A binder for this site on an Rrf2 family transcriptional regulator, from unclassified candidate division Zixibacteria, faces a mixed chemical problem. The mostly helical surface sets aromatic and aliphatic side chains among lysines and arginines, so covering its nonpolar parts means accommodating positive charge.

Target sequence: MQFTRKGDYALRAMVYLADSQNSSTHTIDEISRNSKVPRHFLAKILKDLTRANLLIAVKGARGGYRLSRQASEISLLEVIEATIGQIALNLCNEGVDRCPDSETCGLYPVWDQASTAVKNIFGQTKLSSLKSK

Starting minibinder: PSERERRLRALRFLLRRLSPRERRRQRRRLRRLSDREVREFVRALEDFEGIDLVAIVEAGGEPPGFEPEDVRNFFRDYMEEVRRRRQ

Co-folded model of the target and the binder:
Amino acid sequence: MQFTRKGDYALRAMVYLADSQNSSTHTIDEISRNSKVPRHFLAKILKDLTRANLLIAVKGARGGYRLSRQASEISLLEVIEATIGQIALNLCNEGVDRCPDSETCGLYPVWDQASTAVKNIFGQTKLSSLKSK
Amino acid sequence: PSERERRLRALRFLLRRLSPRERRRQRRRLRRLSDREVREFVRALEDFEGIDLVAIVEAGGEPPGFEPEDVRNFFRDYMEEVRRRRQ
């Protein structure tokens, strides 16, 4: 599955929040300005990230968003999957519908290995390691 | 039908997720957008979700990723962006 603009924007917003981590909340306008994510898409992204428990939404006039955990505890994989869905390079790798020929298909193990490799790269990369430099 | 008309139909299809009052308000605002502004809005939504919105709507499908709250926010914020540019 190709990364969409939604996934790219989600990573940008989370990297910004990781750089400014340490208990403060940030308004959607502040996040939009500093991550360069268009405001009209950011509201949905922040909603998805909050539903995935990667952000905490604070209500009220002082409202905003902050990370739910330390940036060192949040992986890129978590952010990607919270916004654009689980990584599966082939439909058979989703596990929802098993192709009748998957057990005899010489290609299935290759697709499974490739999907796992991509998940490992993103799963091993923490937000704290991606400081803007 | 023109490209503008096809794009407007796709945007109006999304507005069906809103209340009748909100839908009427946004339909009036849509009519005042230039061809460029309509094209930009549709393309931004398509790039964001990774879909061909016009094609999905023309085939009678349901575009994914557009809950009522999302539609409300997308339209409100885009209309504010357009107003700001025209000043």

All structures and binding effects described here are computed predictions, not measurements.

Initially, binder helix 3 rests Ala44 and Leu45 on target Phe41, while binder Phe48 nestles among target Lys6, Tyr9, Phe41, Lys44 and Ile45. Binder helix 5 and the loop before it face the target between Arg39 and Arg51.

Problem: What follows from changing binder Glu49 to Tyr in helix 3?

Solution: The variant ranks better and becomes the best design so far. Glutamate grazes target Thr4, Lys6 and Lys44, and tyrosine grazes only Thr4 and Lys44, so the contacts do not explain the gain.

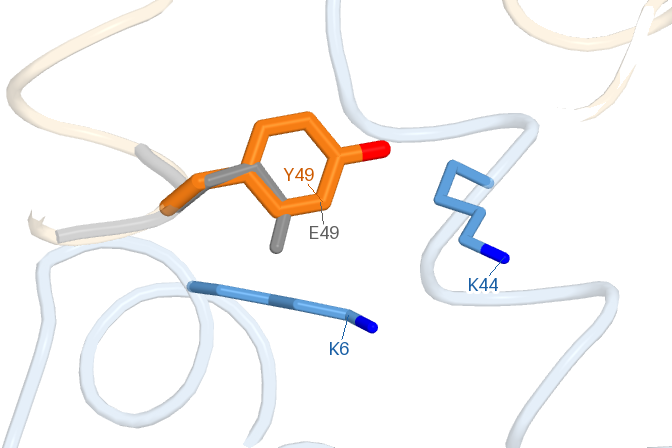
Binder Glu49 to Tyr, with the old side chain gray, the new one orange, and target Lys6 and Lys44 blue. In every panel, a dashed line is a polar contact in that particular model; only those that persist from model to model count as bonds in the text.

Problem: How does the binder fare with Ile56 to Tyr and Val57 to Leu in helix 4, plus Asp77 to Glu in helix 5?

Solution: It ranks worse. Neither helix 4 position steadily contacts the target. Glu77 stays against target His40 and adds packing and a salt bridge with Arg39, but binder Phe74 loses its packing on His40. No single substitution can be blamed.

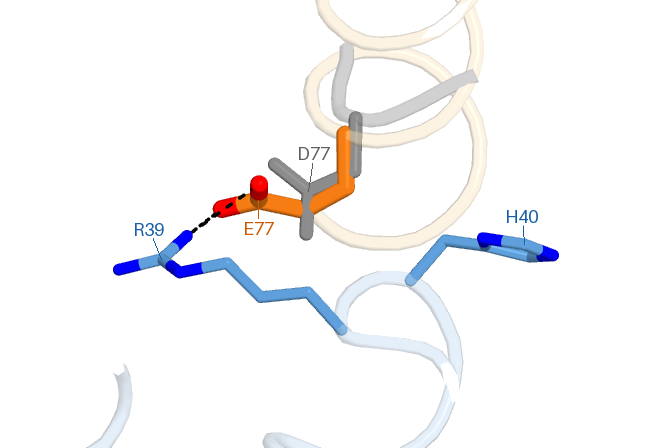
Binder Asp77 to Glu beside target Arg39 and His40.

Problem: What does changing binder Asp70 to Gln in helix 5 do?

Solution: The design ranks far worse. Glutamine still lies against target Lys44 but loses aspartate's salt bridges to Lys44 and Lys47, suggesting that negative charge matters here. Binder Phe48 also loses its backbone hydrogen bond to target Thr4, and binder Phe74 its packing on Lys44.

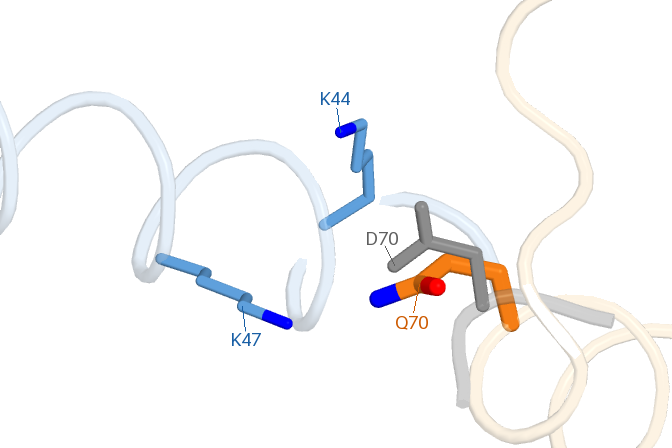
Binder Asp70 to Gln with target Lys44 and Lys47.

Problem: What if binder helix 3 takes Ala44 to Phe, Asp47 to Tyr and Tyr49 to Leu?

Solution: This trial ranks far worse. Previously, Ala44 sits on target Phe41 and Asp47 hydrogen-bonds to target Arg5, backbone to backbone. The variant cannot be placed reliably, leaving its contacts unknown.

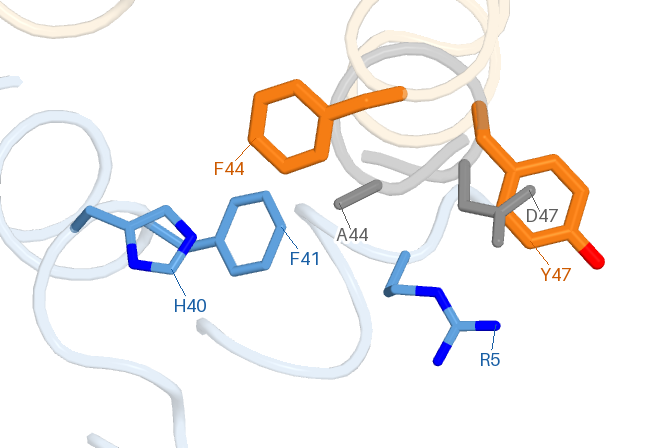
Binder Asp47 to Tyr and Ala44 to Phe with target Arg5, His40 and Phe41.

Problem: Where does the binder rank with Gly50 to Glu in a loop and Tyr78 to Phe in helix 5?

Solution: It ranks far worse, with no dependable binding arrangement. Beforehand, Gly50 brushes target Gln2 and Thr4, and Tyr78 leans on target His40. Either glycine's backbone freedom or tyrosine's hydroxyl might matter.

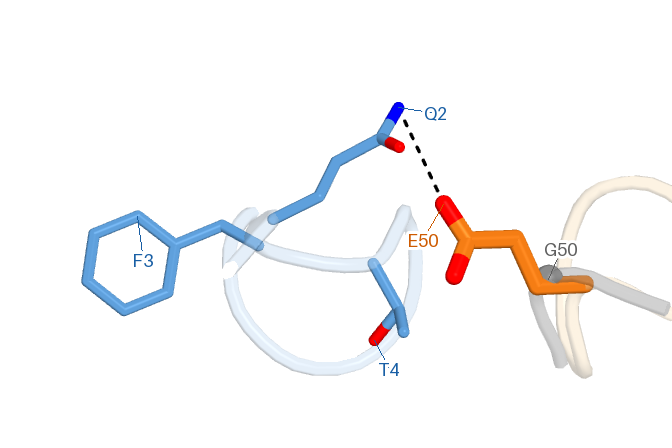
Binder Gly50 to Glu with target Gln2, Phe3 and Thr4.

Problem: What is the effect of binder Tyr49 to Ser in helix 3?

Solution: Serine ranks far worse. It keeps a faint contact with target Thr4 but no longer reaches Lys44. Side-chain size may matter, although such light contacts hardly explain so large a drop.

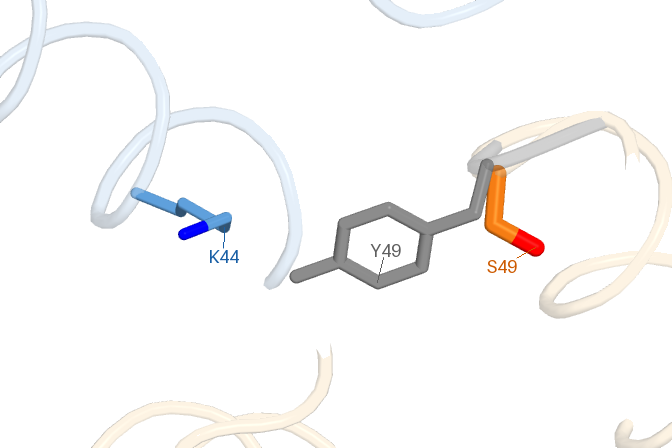
Binder Tyr49 to Ser with target Lys44.

Problem: And binder Tyr49 to Leu on its own?

Solution: Leucine ranks worse. It skims target Thr4 and Lys44 as tyrosine does, and Lys6 too, while binder Phe74 stops packing on Lys44. Tyrosine outranks glutamate, serine and leucine, so its hydroxyl-bearing ring may offer something beyond nonpolar bulk.

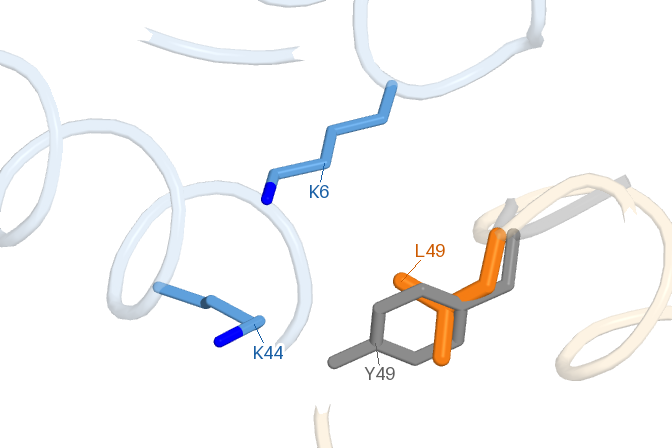
Binder Tyr49 to Leu near target Lys6 and Lys44.

Problem: What comes of binder Glu67 to Leu in the loop, with Asp70 to Glu and Glu81 to Met in helix 5?

Solution: The combination ranks far worse, and its position on the target is uncertain. Beforehand, Asp70 pairs with target Lys44 and Lys47, Glu67 just reaches Lys47, and Glu81 has no stable partner. Keeping the charge at position 70 is not enough in this combination.

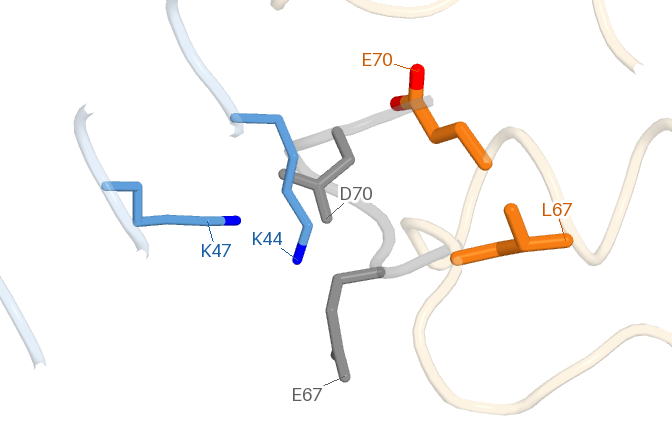
Binder Asp70 to Glu and Glu67 to Leu, overlaid on the earlier design's pose, with target Lys44 and Lys47.

Problem: How do Glu69 to Asp and Phe74 to Tyr in binder helix 5 perform?

Solution: Together they rank better, and both are carried forward. The shorter Asp69 gives up a salt bridge to target Lys47. Tyr74 keeps the ring's packing on target His40 and Phe41 but leaves Lys44, which now pairs with binder Glu67. That rearrangement may help, though neither substitution is tested alone.

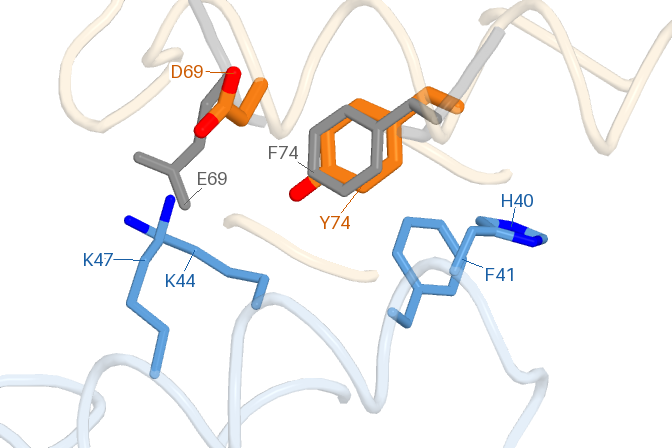
Binder Phe74 to Tyr and Glu69 to Asp with target His40, Phe41, Lys44 and Lys47.

Problem: What happens with binder Ala44 to Asp and Leu45 to Phe in helix 3, plus Asn73 to Gln in helix 5?

Solution: The result ranks far worse and yields no trustworthy complex. Ala44 and Leu45 normally cover target Phe41, while Asn73 grazes target His40 and Ala43. Charge or extra bulk beside the Phe41 ring is a plausible but unproven cause.

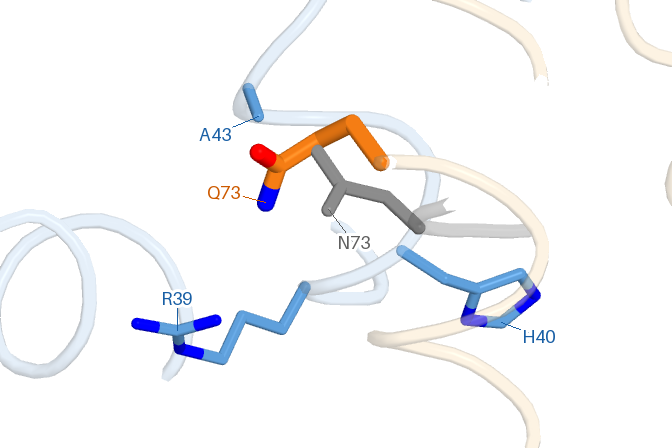
Binder Asn73 to Gln with target Arg39, His40 and Ala43.

Problem: How does binder Ala44 to Leu in helix 3 compare?

Solution: It ranks about the same, and alanine stays. Despite its size, leucine only brushes target Phe41, where alanine packs, and binder Phe48 loses its backbone hydrogen bond to target Thr4. The added bulk appears to buy nothing.

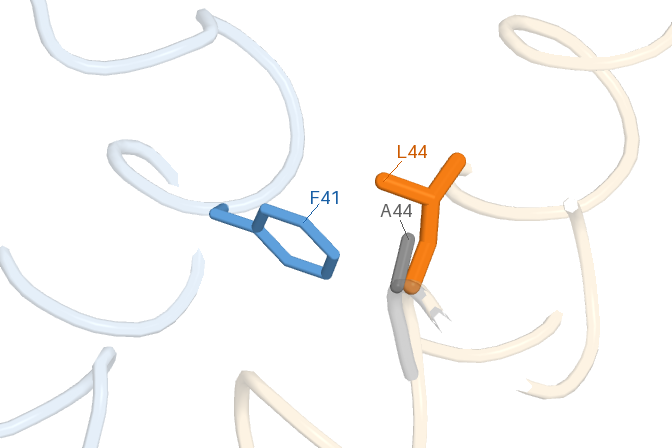
Binder Ala44 to Leu beside target Phe41.

Problem: What if the binder combines Ala44 to Met and Leu45 to Ile in helix 3 with Asp70 to Pro in helix 5?

Solution: This variant ranks far worse and has no reliable placement. The substitutions alter residues covering target Phe41 and remove the carboxylate serving target Lys44 and Lys47. Proline might also distort the helix, but these effects cannot be separated.

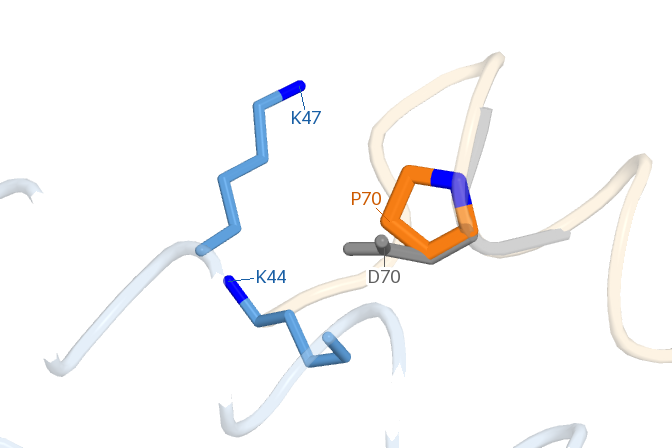
Binder Asp70 to Pro with target Lys44 and Lys47.

Problem: What results from binder Glu67 to Ser in the loop and Asn73 to Asp in helix 5?

Solution: The pair ranks far worse. Serine loses glutamate's salt bridges to target Lys44, Lys47 and Arg51. Binder Asp73 now pairs with target Lys47, and binder Asp77 with target Arg39, apparently without compensating. Where an acid sits may matter more than net charge.

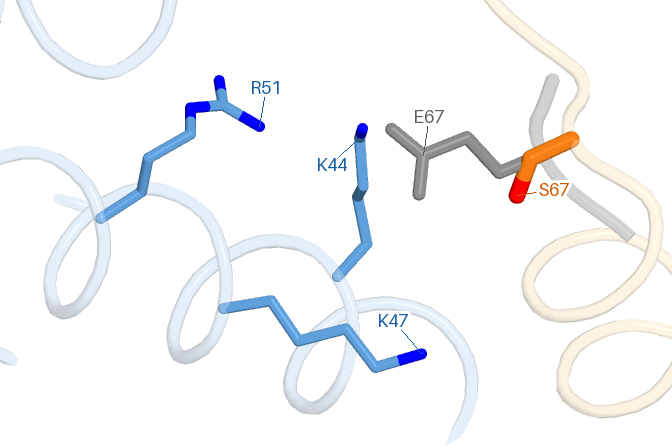
Binder Glu67 to Ser with target Lys44, Lys47 and Arg51.

Problem: How does the binder respond to Tyr49 to Glu in helix 3, with Tyr74 to Phe and Glu81 to Met in helix 5?

Solution: It ranks far worse. Position 49 still touches the target lightly, and position 81 makes no lasting contact. Phe74 regains packing on target Lys44, while binder Glu67 loses its bridge to that lysine. The drop fits the earlier gains with these tyrosines, without isolating either.

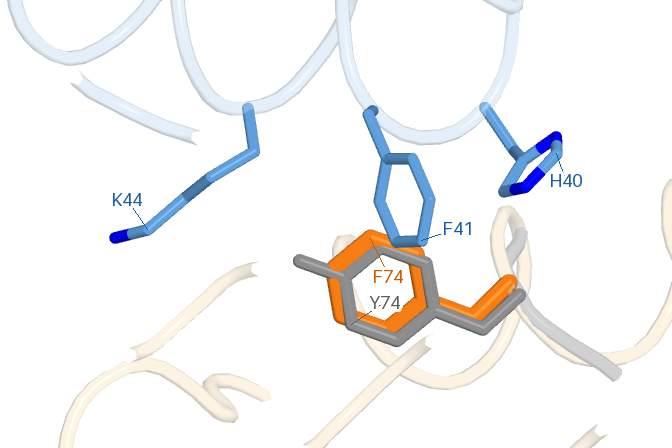
Binder Tyr74 to Phe beside target His40, Phe41 and Lys44.

Problem: What about binder Tyr74 to Asp alone, in helix 5?

Solution: Aspartate ranks far worse, leaving the binding arrangement unresolved. Tyrosine lies against target His40 and Phe41, and a small charged group probably cannot replace that aromatic surface, even near lysines.

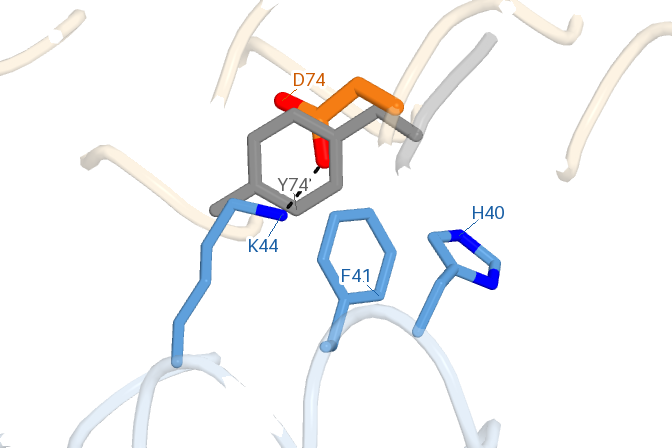
Binder Tyr74 to Asp with target His40, Phe41 and Lys44.

Problem: Where do Arg27 to Leu in helix 2, plus Asp69 to Glu and Asp77 to Gly in helix 5, leave the binder?

Solution: It ranks better and becomes the best design so far. Glu69 restores the salt bridge to target Lys47. Gly77 only grazes target His40, giving up aspartate's packing and its hydrogen bond to that residue's backbone. Position 27 has no steady contact either way.

Elsewhere, binder Tyr74 gains packing on target Lys44, binder Glu67 loses its bridge to Lys44, and binder Arg76 no longer sits close to target Arg39. The restored bridge and reduced repulsion may contribute, but the credit belongs to the whole set.

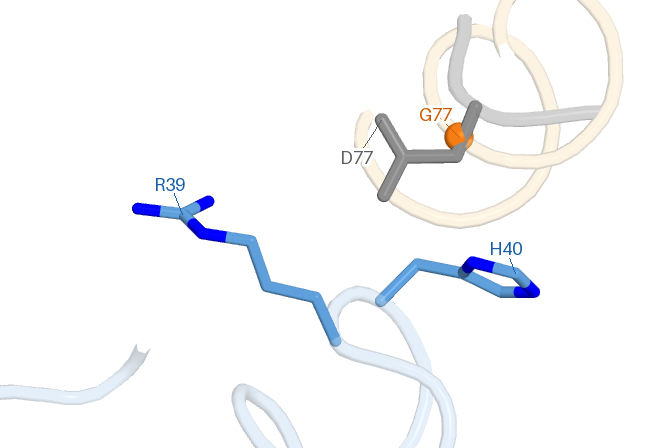
Binder Asp77 to Gly near target Arg39 and His40.

Problem: What follows from binder Asp47 to Lys in helix 3, Glu67 to Met in the loop and Glu69 to Gln in helix 5?

Solution: The design ranks worse. Lys47 of the binder keeps the backbone hydrogen bond with target Arg5 and adds packing there, but brings like charges together. Met67 and Gln69 lose the salt bridges to target Lys47, and Met67 also that to Arg51. Poorer charge matching is a likely explanation.

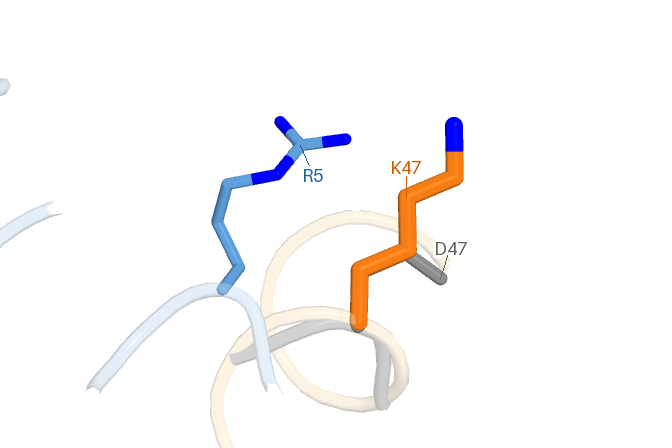
Binder Asp47 to Lys beside target Arg5.

The overall best design carries Arg27 to Leu, Glu49 to Tyr, Phe74 to Tyr and Asp77 to Gly, with position 69 back at glutamate. It ranks far better than the start, and its interface is predicted with confidence.

Final sequence: PSERERRLRALRFLLRRLSPRERRRQLRRLRRLSDREVREFVRALEDFYGIDLVAIVEAGGEPPGFEPEDVRNYFRGYMEEVRRRRQ

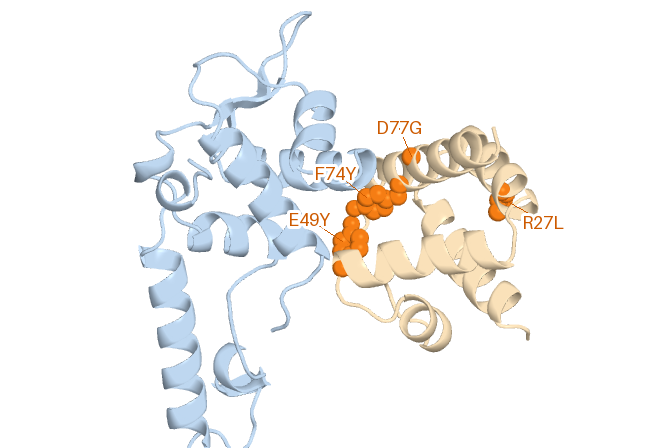
The final complex, with the target pale blue, the binder pale orange and side chains that differ from the start as orange spheres.

For this target, the predictions favor a nonpolar patch bordered by well-placed acids. Binder Ala44, Leu45 and Phe48 cover target Phe41, and the backbones of binder Asp47 and Phe48 hydrogen-bond to the target stretch from Thr4 to Lys6, although Phe48 itself is never varied. Binder position 74 suits an aromatic ring against target His40, Phe41 and Lys44, with tyrosine in the highest-ranked designs. Tyrosine is also preferred at binder position 49, for reasons the contacts leave unclear.

Binder Glu67, Glu69 and Asp70 meet the positive group of target Lys44, Lys47 and Arg51. The evidence is most direct for Asp70, since the other acids change only in combinations. The predictions argue against neutralizing these acids, shrinking Tyr49 or exchanging the ring at position 74 for aspartate. More tentatively, they discourage adding charge or bulk beside target Phe41, or positive charge near target Arg5 and Arg39.